The binder covers a largely helical surface of an RNA polymerase sigma-70 region 2 domain-containing protein from the Parcubacteria group. Aromatic side chains lie in the middle of this surface, with lysines and arginines around them. The binder, a 93-residue minibinder, meets it with two helices and the loop between them.

Target sequence: MLGKRFEKELEMIENALQDEQSKDEFKEYLKPLVEAIAEAYYKNKKARRVSKKKLIEAGWAHFDFALKKYKERAELMMERKNELFYFSTYFTWFIRQGIVEYLKSLDKK

Starting binder: SRERERREREAYQILTRLQGIGYRLEEAEDRLDGSSMAKRLLKALEAMQKVFHRVDRAIDRGEPLSPEFVREVERLERRAEELLREAERRIQQ

A model of the two together, with the target as the first chain:
């Protein structure tokens, strides 16, 4: 039994992969998530060296990659009856990757 | 082959478990925002992030996960679960 929300998100992802306007709309849908994660890092003392705006920008660094990979993963997981998860949950790991990479780049300078 | 399919299924199962643990860590961190526990939860998220991407990349490359790495993942999962139990107790106070 597939959830209606999962199928809807997959459709949004397919549209985002084919059309720039659809991608911008999907990014607006995800914006609160990216901002929430960036805020968590900003409140940490490590983030005092950077603006929250920079952390949000870093959170998007791997969005296009995550979008393409999630579609391939979700289709395979459905075919193999693996446990399903939403793109928003998958994407959080890429948001953190971007932010951590950015912060580390500042420490090495 | 059958062995390749079994290894792929194992990798996807790990990704699924990491997603669940990650979600719980995020939720607990948000509820304990500003505390020393929240900092520990963020550090755990960073460790799980590294593991998540290593598994995700191995699936991309069709590479099996070594038994040593699987044991490392399991240790990190146990440590995260212990941290979550402590966090949940503090949230209930």
């Amino acid at each position: 039994m597939l959830g209606k929300r999962f199928e809807k998100e997959l459709e949004m992802i397919e549209n985002a992969l084919q059309d720039e306007q659809s991608k911008d709309e999907f990014k607006e849908y995800l914006k609160p998530l990216v901002e929430a994660i960036a805020e968590a890092y900003y409140k940490n003392k490590k983030a005092r060296r950077v603006s929250k705006k920079k952390l949000i920008e870093a959170g998007w660094a791997h969005f296009d990659f995550a979008l393409k990979k999630y579609k391939e993963r979700a289709e395979l997981m459905m075919e193999r009856k693996n446990e399903l998860f939403y793109f928003s949950t998958y994407f959080t790991w890429f948001i953190r990757q971007g932010i951590v990479e950015y912060l580390k780049s500042l420490d090495k300078k | 082959s059958r062995e390749r399919e079994r290894r792929e299924r194992e990798a996807y199962q790990i990704l699924t478990r990491l997603q669940g643990i990650g979600y719980r860590l995020e939720e607990a961190e948000d509820r304990l925002d500003g505390s020393s526990m929240a900092k520990r939860l963020l550090k755990a998220l960073e460790a799980m992030q590294k593991v998540f991407h290593r598994v995700d990349r191995a699936i991309d490359r069709g590479e099996p996960l070594s038994p040593e790495f699987v044991r490392e993942v399991e240790r990190l999962e146990r440590r995260a679960e212990e941290l979550l139990r402590e966090a949940e107790r503090r949230i209930q106070q």

Every structure and outcome here is computed, and none comes from a binding measurement. Each round makes one or two swaps in the template, the best design so far, and compares the result with it.

## Round 1: Glu46Tyr

Is the Glu46Tyr version a better binder than the template?

Prediction: No, it is a poorer one. Glu46, in the binder's second helix, rests against the target's Val100. With tyrosine there, the binder cannot be placed with confidence. A bulky, uncharged ring may be a poor match for this lysine-rich edge of the site.

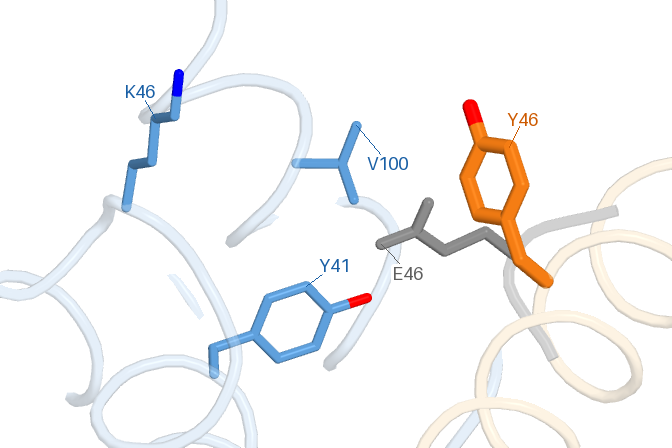
Glu46Tyr near the target's Tyr41, Lys46 and Val100, with the old side chain gray, the new one orange and target residues blue. In every panel, a dashed line is a polar contact in that particular model; only those that persist from model to model count as bonds in the text.

## Round 2: Glu5Tyr and Leu18Ile

Do Glu5Tyr and Leu18Ile together raise, lower or preserve predicted binding?

Prediction: They lower it. Both sit in the binder's first helix, where Glu5 has no consistent partner and Leu18 only grazes the target's Trp93. The variant has no reliable placement, and such sparse contacts reveal neither why nor which swap is responsible.

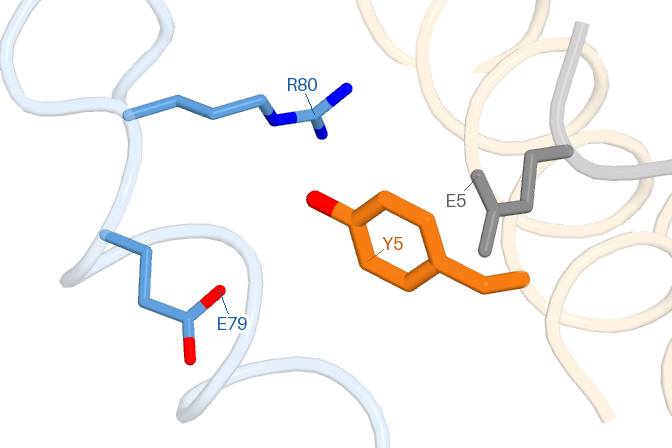
Glu5Tyr with the target's Glu79 and Arg80.

## Round 3: Tyr12Arg

If Tyr12Arg is introduced, what happens to binding in the model?

Prediction: Binding increases. Tyr12, in the first helix, lies against the target's Leu76 and Met77. Arginine keeps only Leu76 and brings its positive charge near the target's Arg80. The binder's Thr16 also loses touch with Glu83, and its Gln49 with Gln97. These contacts do not explain the gain, but Arg12 enters the template.

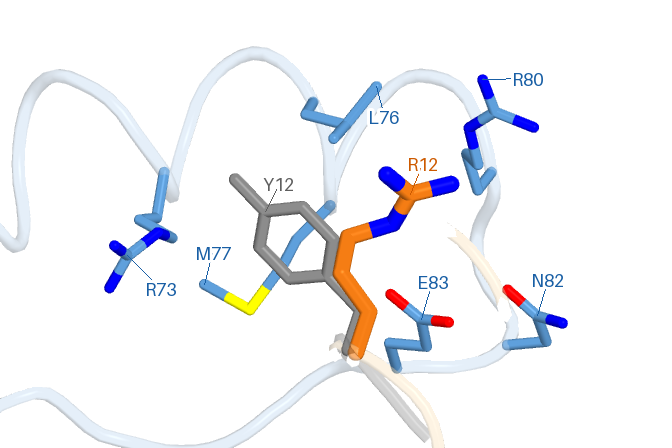
Tyr12Arg with the target's Leu76, Met77 and Arg80.

## Round 4: Leu45Phe and Ile59Tyr

True or false: would Leu45Phe with Ile59Tyr boost predicted affinity?

Prediction: False; affinity falls sharply. In the second helix, Leu45 nestles against the target's Trp93 and Arg96, and Ile59 against Arg73. With both enlarged to aromatic rings, no dependable complex emerges. Crowding is a plausible cause, though it could arise at either position.

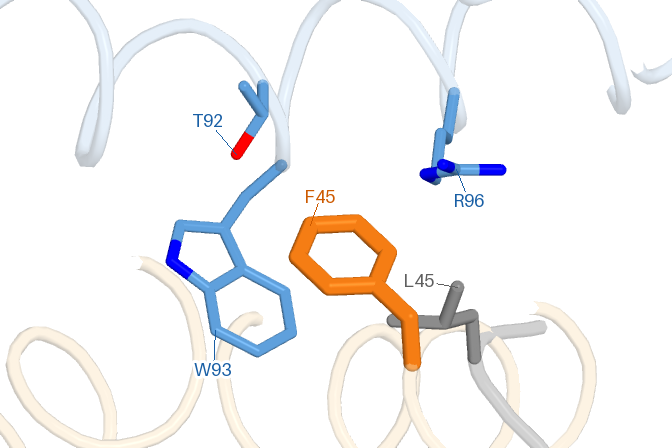
Leu45Phe with the target's Thr92, Trp93 and Arg96.

## Round 5: Gln49Ala

Would Gln49Ala count as an affinity-maturing swap?

Prediction: No, it erodes affinity. Gln49 reaches from the second helix to lie against the target's Trp93, and the alanine version has no well-defined position on the target. Alanine suits a helix, but is probably too short to cover the tryptophan ring.

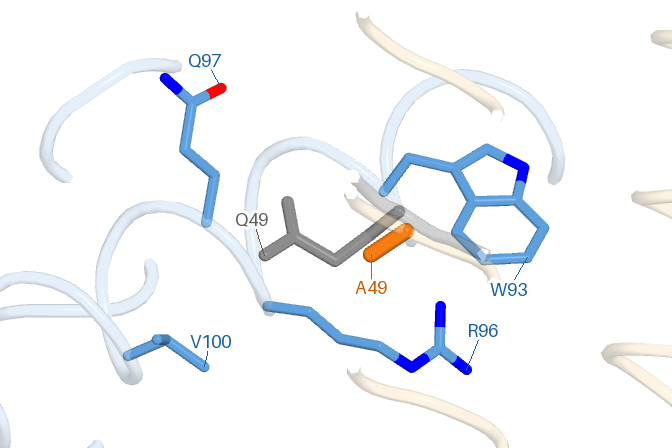
Gln49Ala with the target's Trp93, Arg96 and Gln97.

## Round 6: Asp56Glu

Does Asp56Glu make a better binder than the template?

Prediction: No, a much poorer one. Asp56, in the second helix, forms salt bridges with the target's Lys69 and Arg73, and both touches and hydrogen-bonds to Tyr90. Glutamate keeps the charge, yet the binding arrangement becomes uncertain. Its extra carbon probably carries the carboxylate beyond the spot where all three partners can reach it.

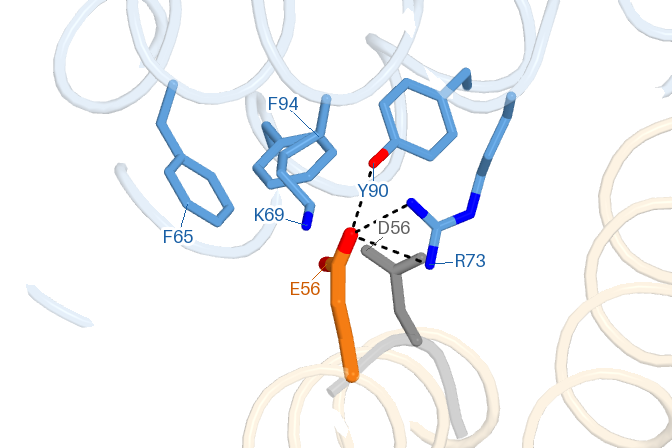
Asp56Glu with the target's Lys69, Arg73 and Tyr90.

## Round 7: Glu46Asp and Met48Leu

Is predicted binding raised, lowered or preserved by Glu46Asp with Met48Leu?

Prediction: It is raised. In the template's second helix, Glu46 touches the target's Tyr41 and Val100. The shorter aspartate gives up Val100 but stays against Tyr41 and adds a hydrogen bond to it. Leu48 meets the target's Trp93 as methionine does. The new bond is an appealing explanation, although this round alone cannot separate the swaps. Both join the template.

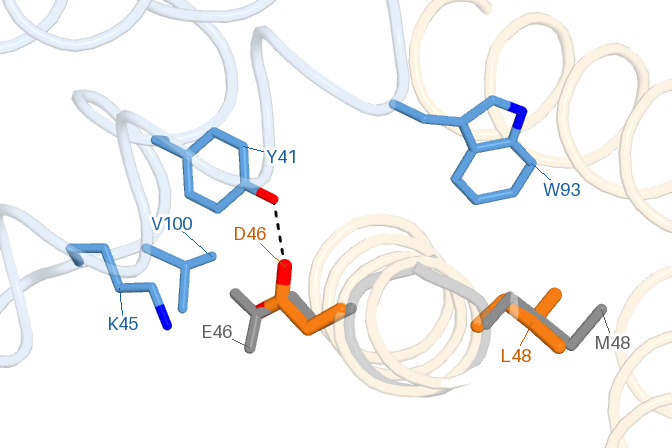
Glu46Asp and Met48Leu with the target's Tyr41, Lys45, Trp93 and Val100.

## Round 8: Gln19Arg and Glu29Arg

What happens to modelled binding when Gln19Arg and Glu29Arg go in together?

Prediction: Binding decreases steeply. In the first helix, Gln19 leans on the target's Phe85 and hydrogen-bonds to Trp93, while Glu29 just brushes Ala40. The double variant cannot be docked with any certainty. Losing the glutamine's bond could matter, as could adding positive charge opposite a basic surface.

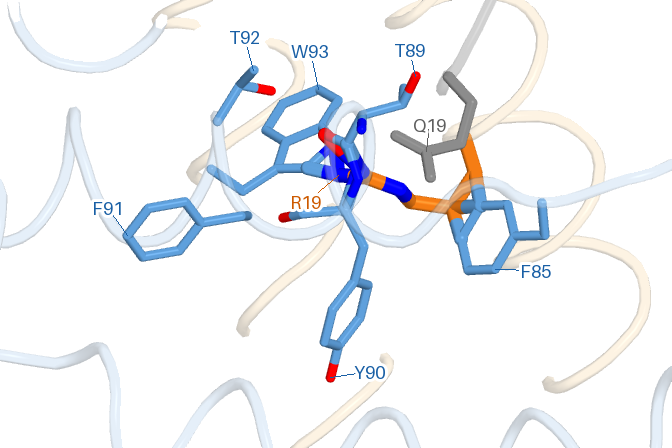
Gln19Arg with the target's Phe85, Thr89 and Trp93.

## Round 9: Asp33Trp

True or false: does Asp33Trp lift predicted affinity?

Prediction: False; it drops a long way. Asp33, in the binder's loop, forms a salt bridge with the target's Lys43. Tryptophan lies against Lys43 and Glu39 but cannot pair charges with either. Elsewhere, the binder's Tyr23 meets Thr89, its Glu26 no longer rests on Arg96, and its Asp60 nears the like-charged Glu72. The added surface contact apparently cannot repay the lost bridge and these shifts.

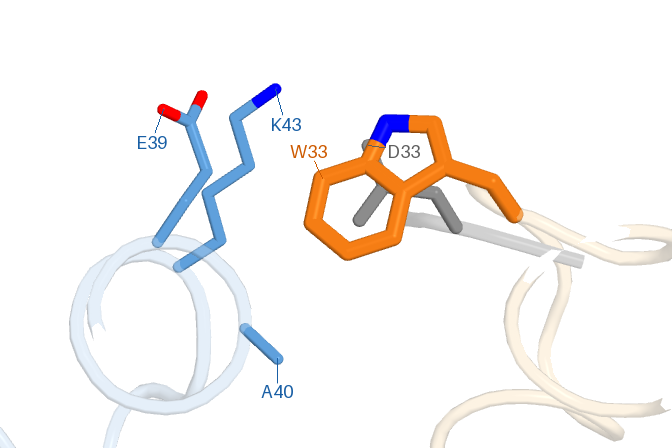
Asp33Trp with the target's Glu39, Ala40 and Lys43.

## Round 10: Glu26Ala

Does Glu26Ala mature the binder's computed affinity?

Prediction: No, it erodes it severely. Glu26, in the first helix, fits against the target's Thr92 and Arg96, with a hydrogen bond to the former and a salt bridge to the latter. Alanine can make neither bond, and the model finds no convincing placement. The glutamate looks like an anchor for this helix.

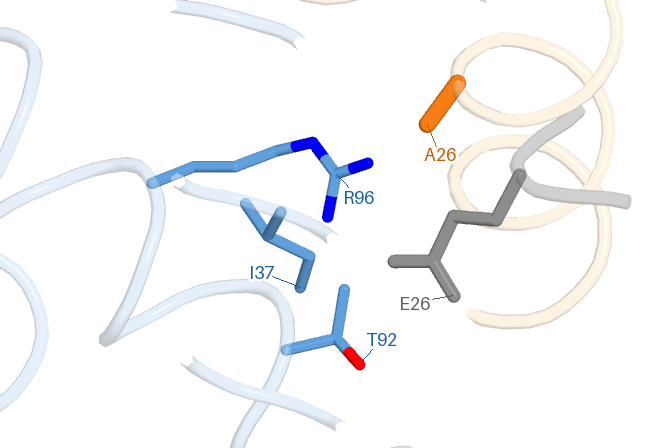
Glu26Ala with the target's Ile37, Thr92 and Arg96.

## Round 11: His53Met

Is the His53Met version a better binder than the template?

Prediction: No, it is far poorer. His53, in the second helix, sits among the target's Trp93, Phe94 and Gln97, hydrogen-bonding to Gln97 and to the backbone of Trp93. Methionine touches the same three residues, and the binder's Gln49 regains contact with Gln97, but both hydrogen bonds vanish. Filling this space seems insufficient without histidine's polar ring.

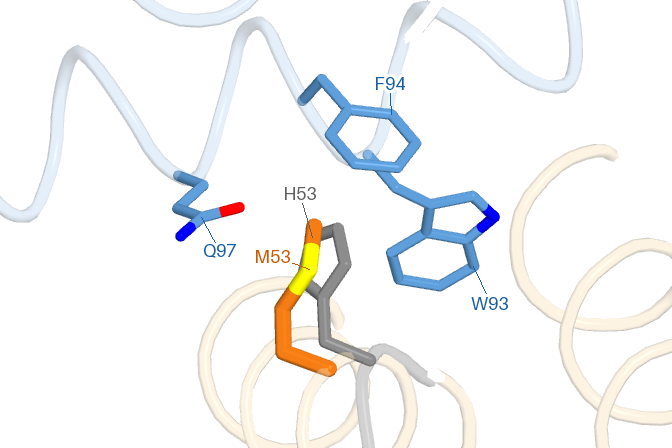
His53Met with the target's Trp93, Phe94 and Gln97.

## Round 12: Leu18Phe and Asp56Asn

Does pairing Leu18Phe with Asp56Asn raise, lower or preserve predicted binding?

Prediction: It lowers it. The binder adopts a different pose, in which Phe18 lacks even leucine's light contact with the target's Trp93. Asn56 merely skims Thr89, and the aspartate's links to Lys69, Arg73 and Tyr90 are gone. Removing the charge is a likely cause, since asparagine cannot form salt bridges, but Phe18 may contribute.

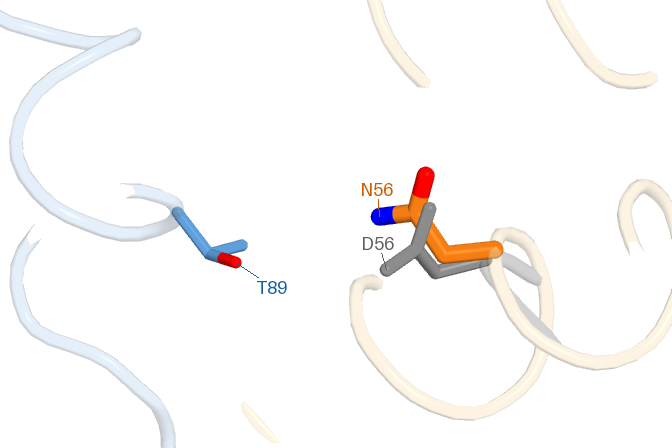
Asp56Asn near the target's Thr89, with the old binder laid onto the new pose.

## Round 13: Asp46Glu

If Asp46Glu is introduced, what happens to computed binding?

Prediction: Binding decreases. This undoes one half of round 7 while keeping Leu48. Glutamate still touches the target's Tyr41 but loses the hydrogen bond, and the binder's Glu26 stops resting against Arg96. The aspartate therefore matters in its own right, probably because its shorter reach suits the bond to Tyr41.

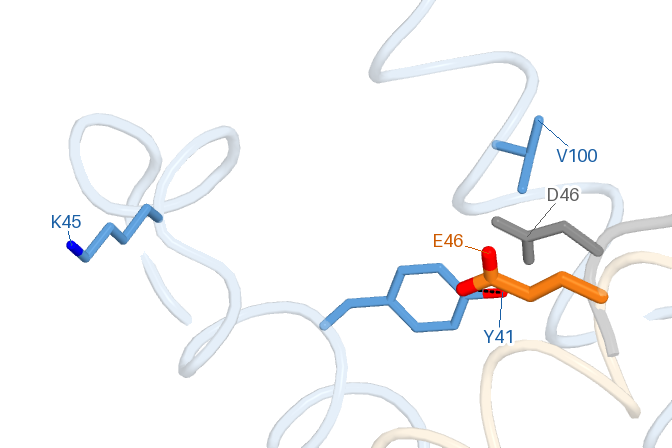
Asp46Glu with the target's Tyr41, Lys45 and Val100.

## Round 14: Leu48Met

True or false: would Leu48Met boost predicted affinity?

Prediction: False; affinity stays about level. This undoes the other half of round 7, and either hydrophobic side chain lies against the target's Trp93. Together with round 13, it points to Asp46 as the source of that earlier gain. The template keeps Leu48.

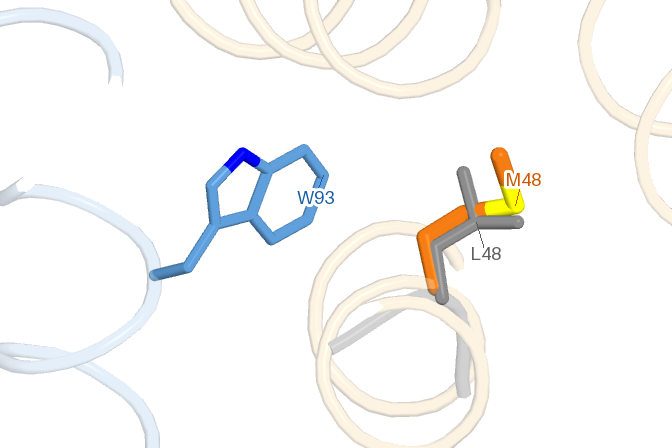
Leu48Met with the target's Trp93.

## Round 15: Leu48Tyr and Arg57Pro

Would Leu48Tyr with Arg57Pro count as affinity-maturing?

Prediction: No, affinity is heavily eroded. In the template, Leu48 contacts the target's Trp93 and Arg57 lightly touches Lys69. The variant takes another pose, in which neither new residue has a lasting contact. Proline may disrupt the second helix right beside Asp56, or tyrosine may be too large; their effects cannot be told apart.

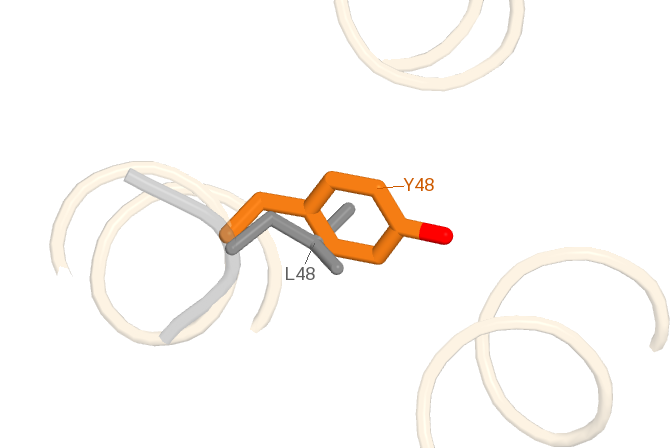
Leu48Tyr, with the old binder laid onto the new pose and no target residue close enough to be drawn.

## Round 16: Arg12Leu

Does Arg12Leu give a better binder than the template?

Prediction: Yes, a much better one. In the current template, Arg12 offers only a like charge near the target's Arg80. Leucine removes that charge and tucks in among Leu76, Met77, Arg80 and Asn82. The first helix gains further contacts too, with Glu5 and Arg9 against Arg80, and Glu8 against Leu76. Since tyrosine fares worse here than arginine, hydrophobicity alone is unlikely to be the reason; leucine's compact shape probably matters as well. Leu12 is kept.

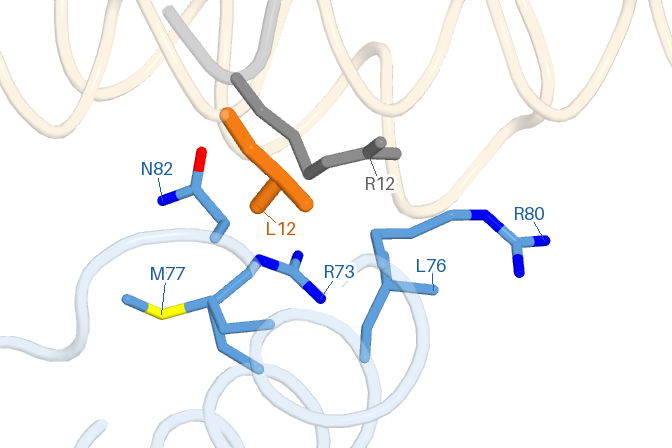
Arg12Leu with the target's Leu76, Met77, Arg80 and Asn82.

## What the target wants

The best design comes from round 16 and differs from the start by Tyr12Leu, Glu46Asp and Met48Leu. Its interface is modelled with confidence, and it is predicted to bind far better than the starting binder.

Final binder: SRERERREREALQILTRLQGIGYRLEEAEDRLDGSSMAKRLLKALDALQKVFHRVDRAIDRGEPLSPEFVREVERLERRAEELLREAERRIQQ

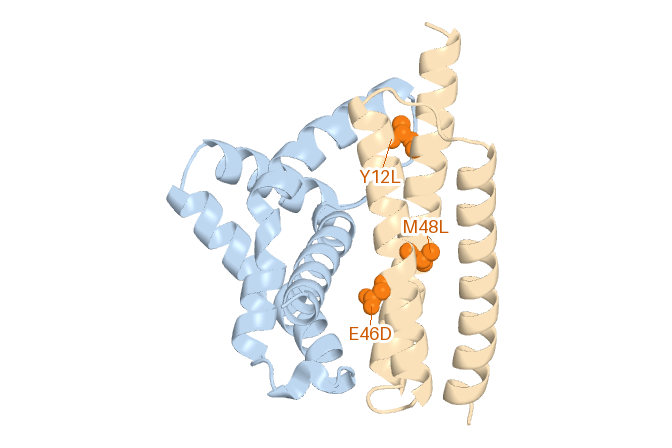
The whole final complex, with the target pale blue, the binder pale orange and the side chains that differ from the start as orange spheres.

The predictions favor a binder that covers the target's Trp93 with both nonpolar contact and hydrogen bonds. The binder's Gln19, Leu48, Gln49, Phe52 and His53 surround that residue. Position 53 prefers histidine's polar ring, 49 prefers glutamine to alanine, and 48 accepts leucine or methionine. At position 12, compact leucine best suits the target's Leu76 and Met77 patch.

Around this center, the predictions favor well-placed acids: the binder's Glu26 against Arg96, Asp33 against Lys43, and Asp56 against Lys69, Arg73 and Tyr90. Its Asp46 bonds to Tyr41 and, in the final model, also bridges to Lys45. Length counts as well as charge, with aspartate preferred to glutamate at both 46 and 56.

The swaps to avoid are those that remove these salt bridges or hydrogen bonds, even when surface contact survives. Added aromatic bulk, arginines at 19 and 29, and proline in the second helix also accompany poorer predicted binding, though most of these appear only in paired swaps, so their individual costs remain uncertain.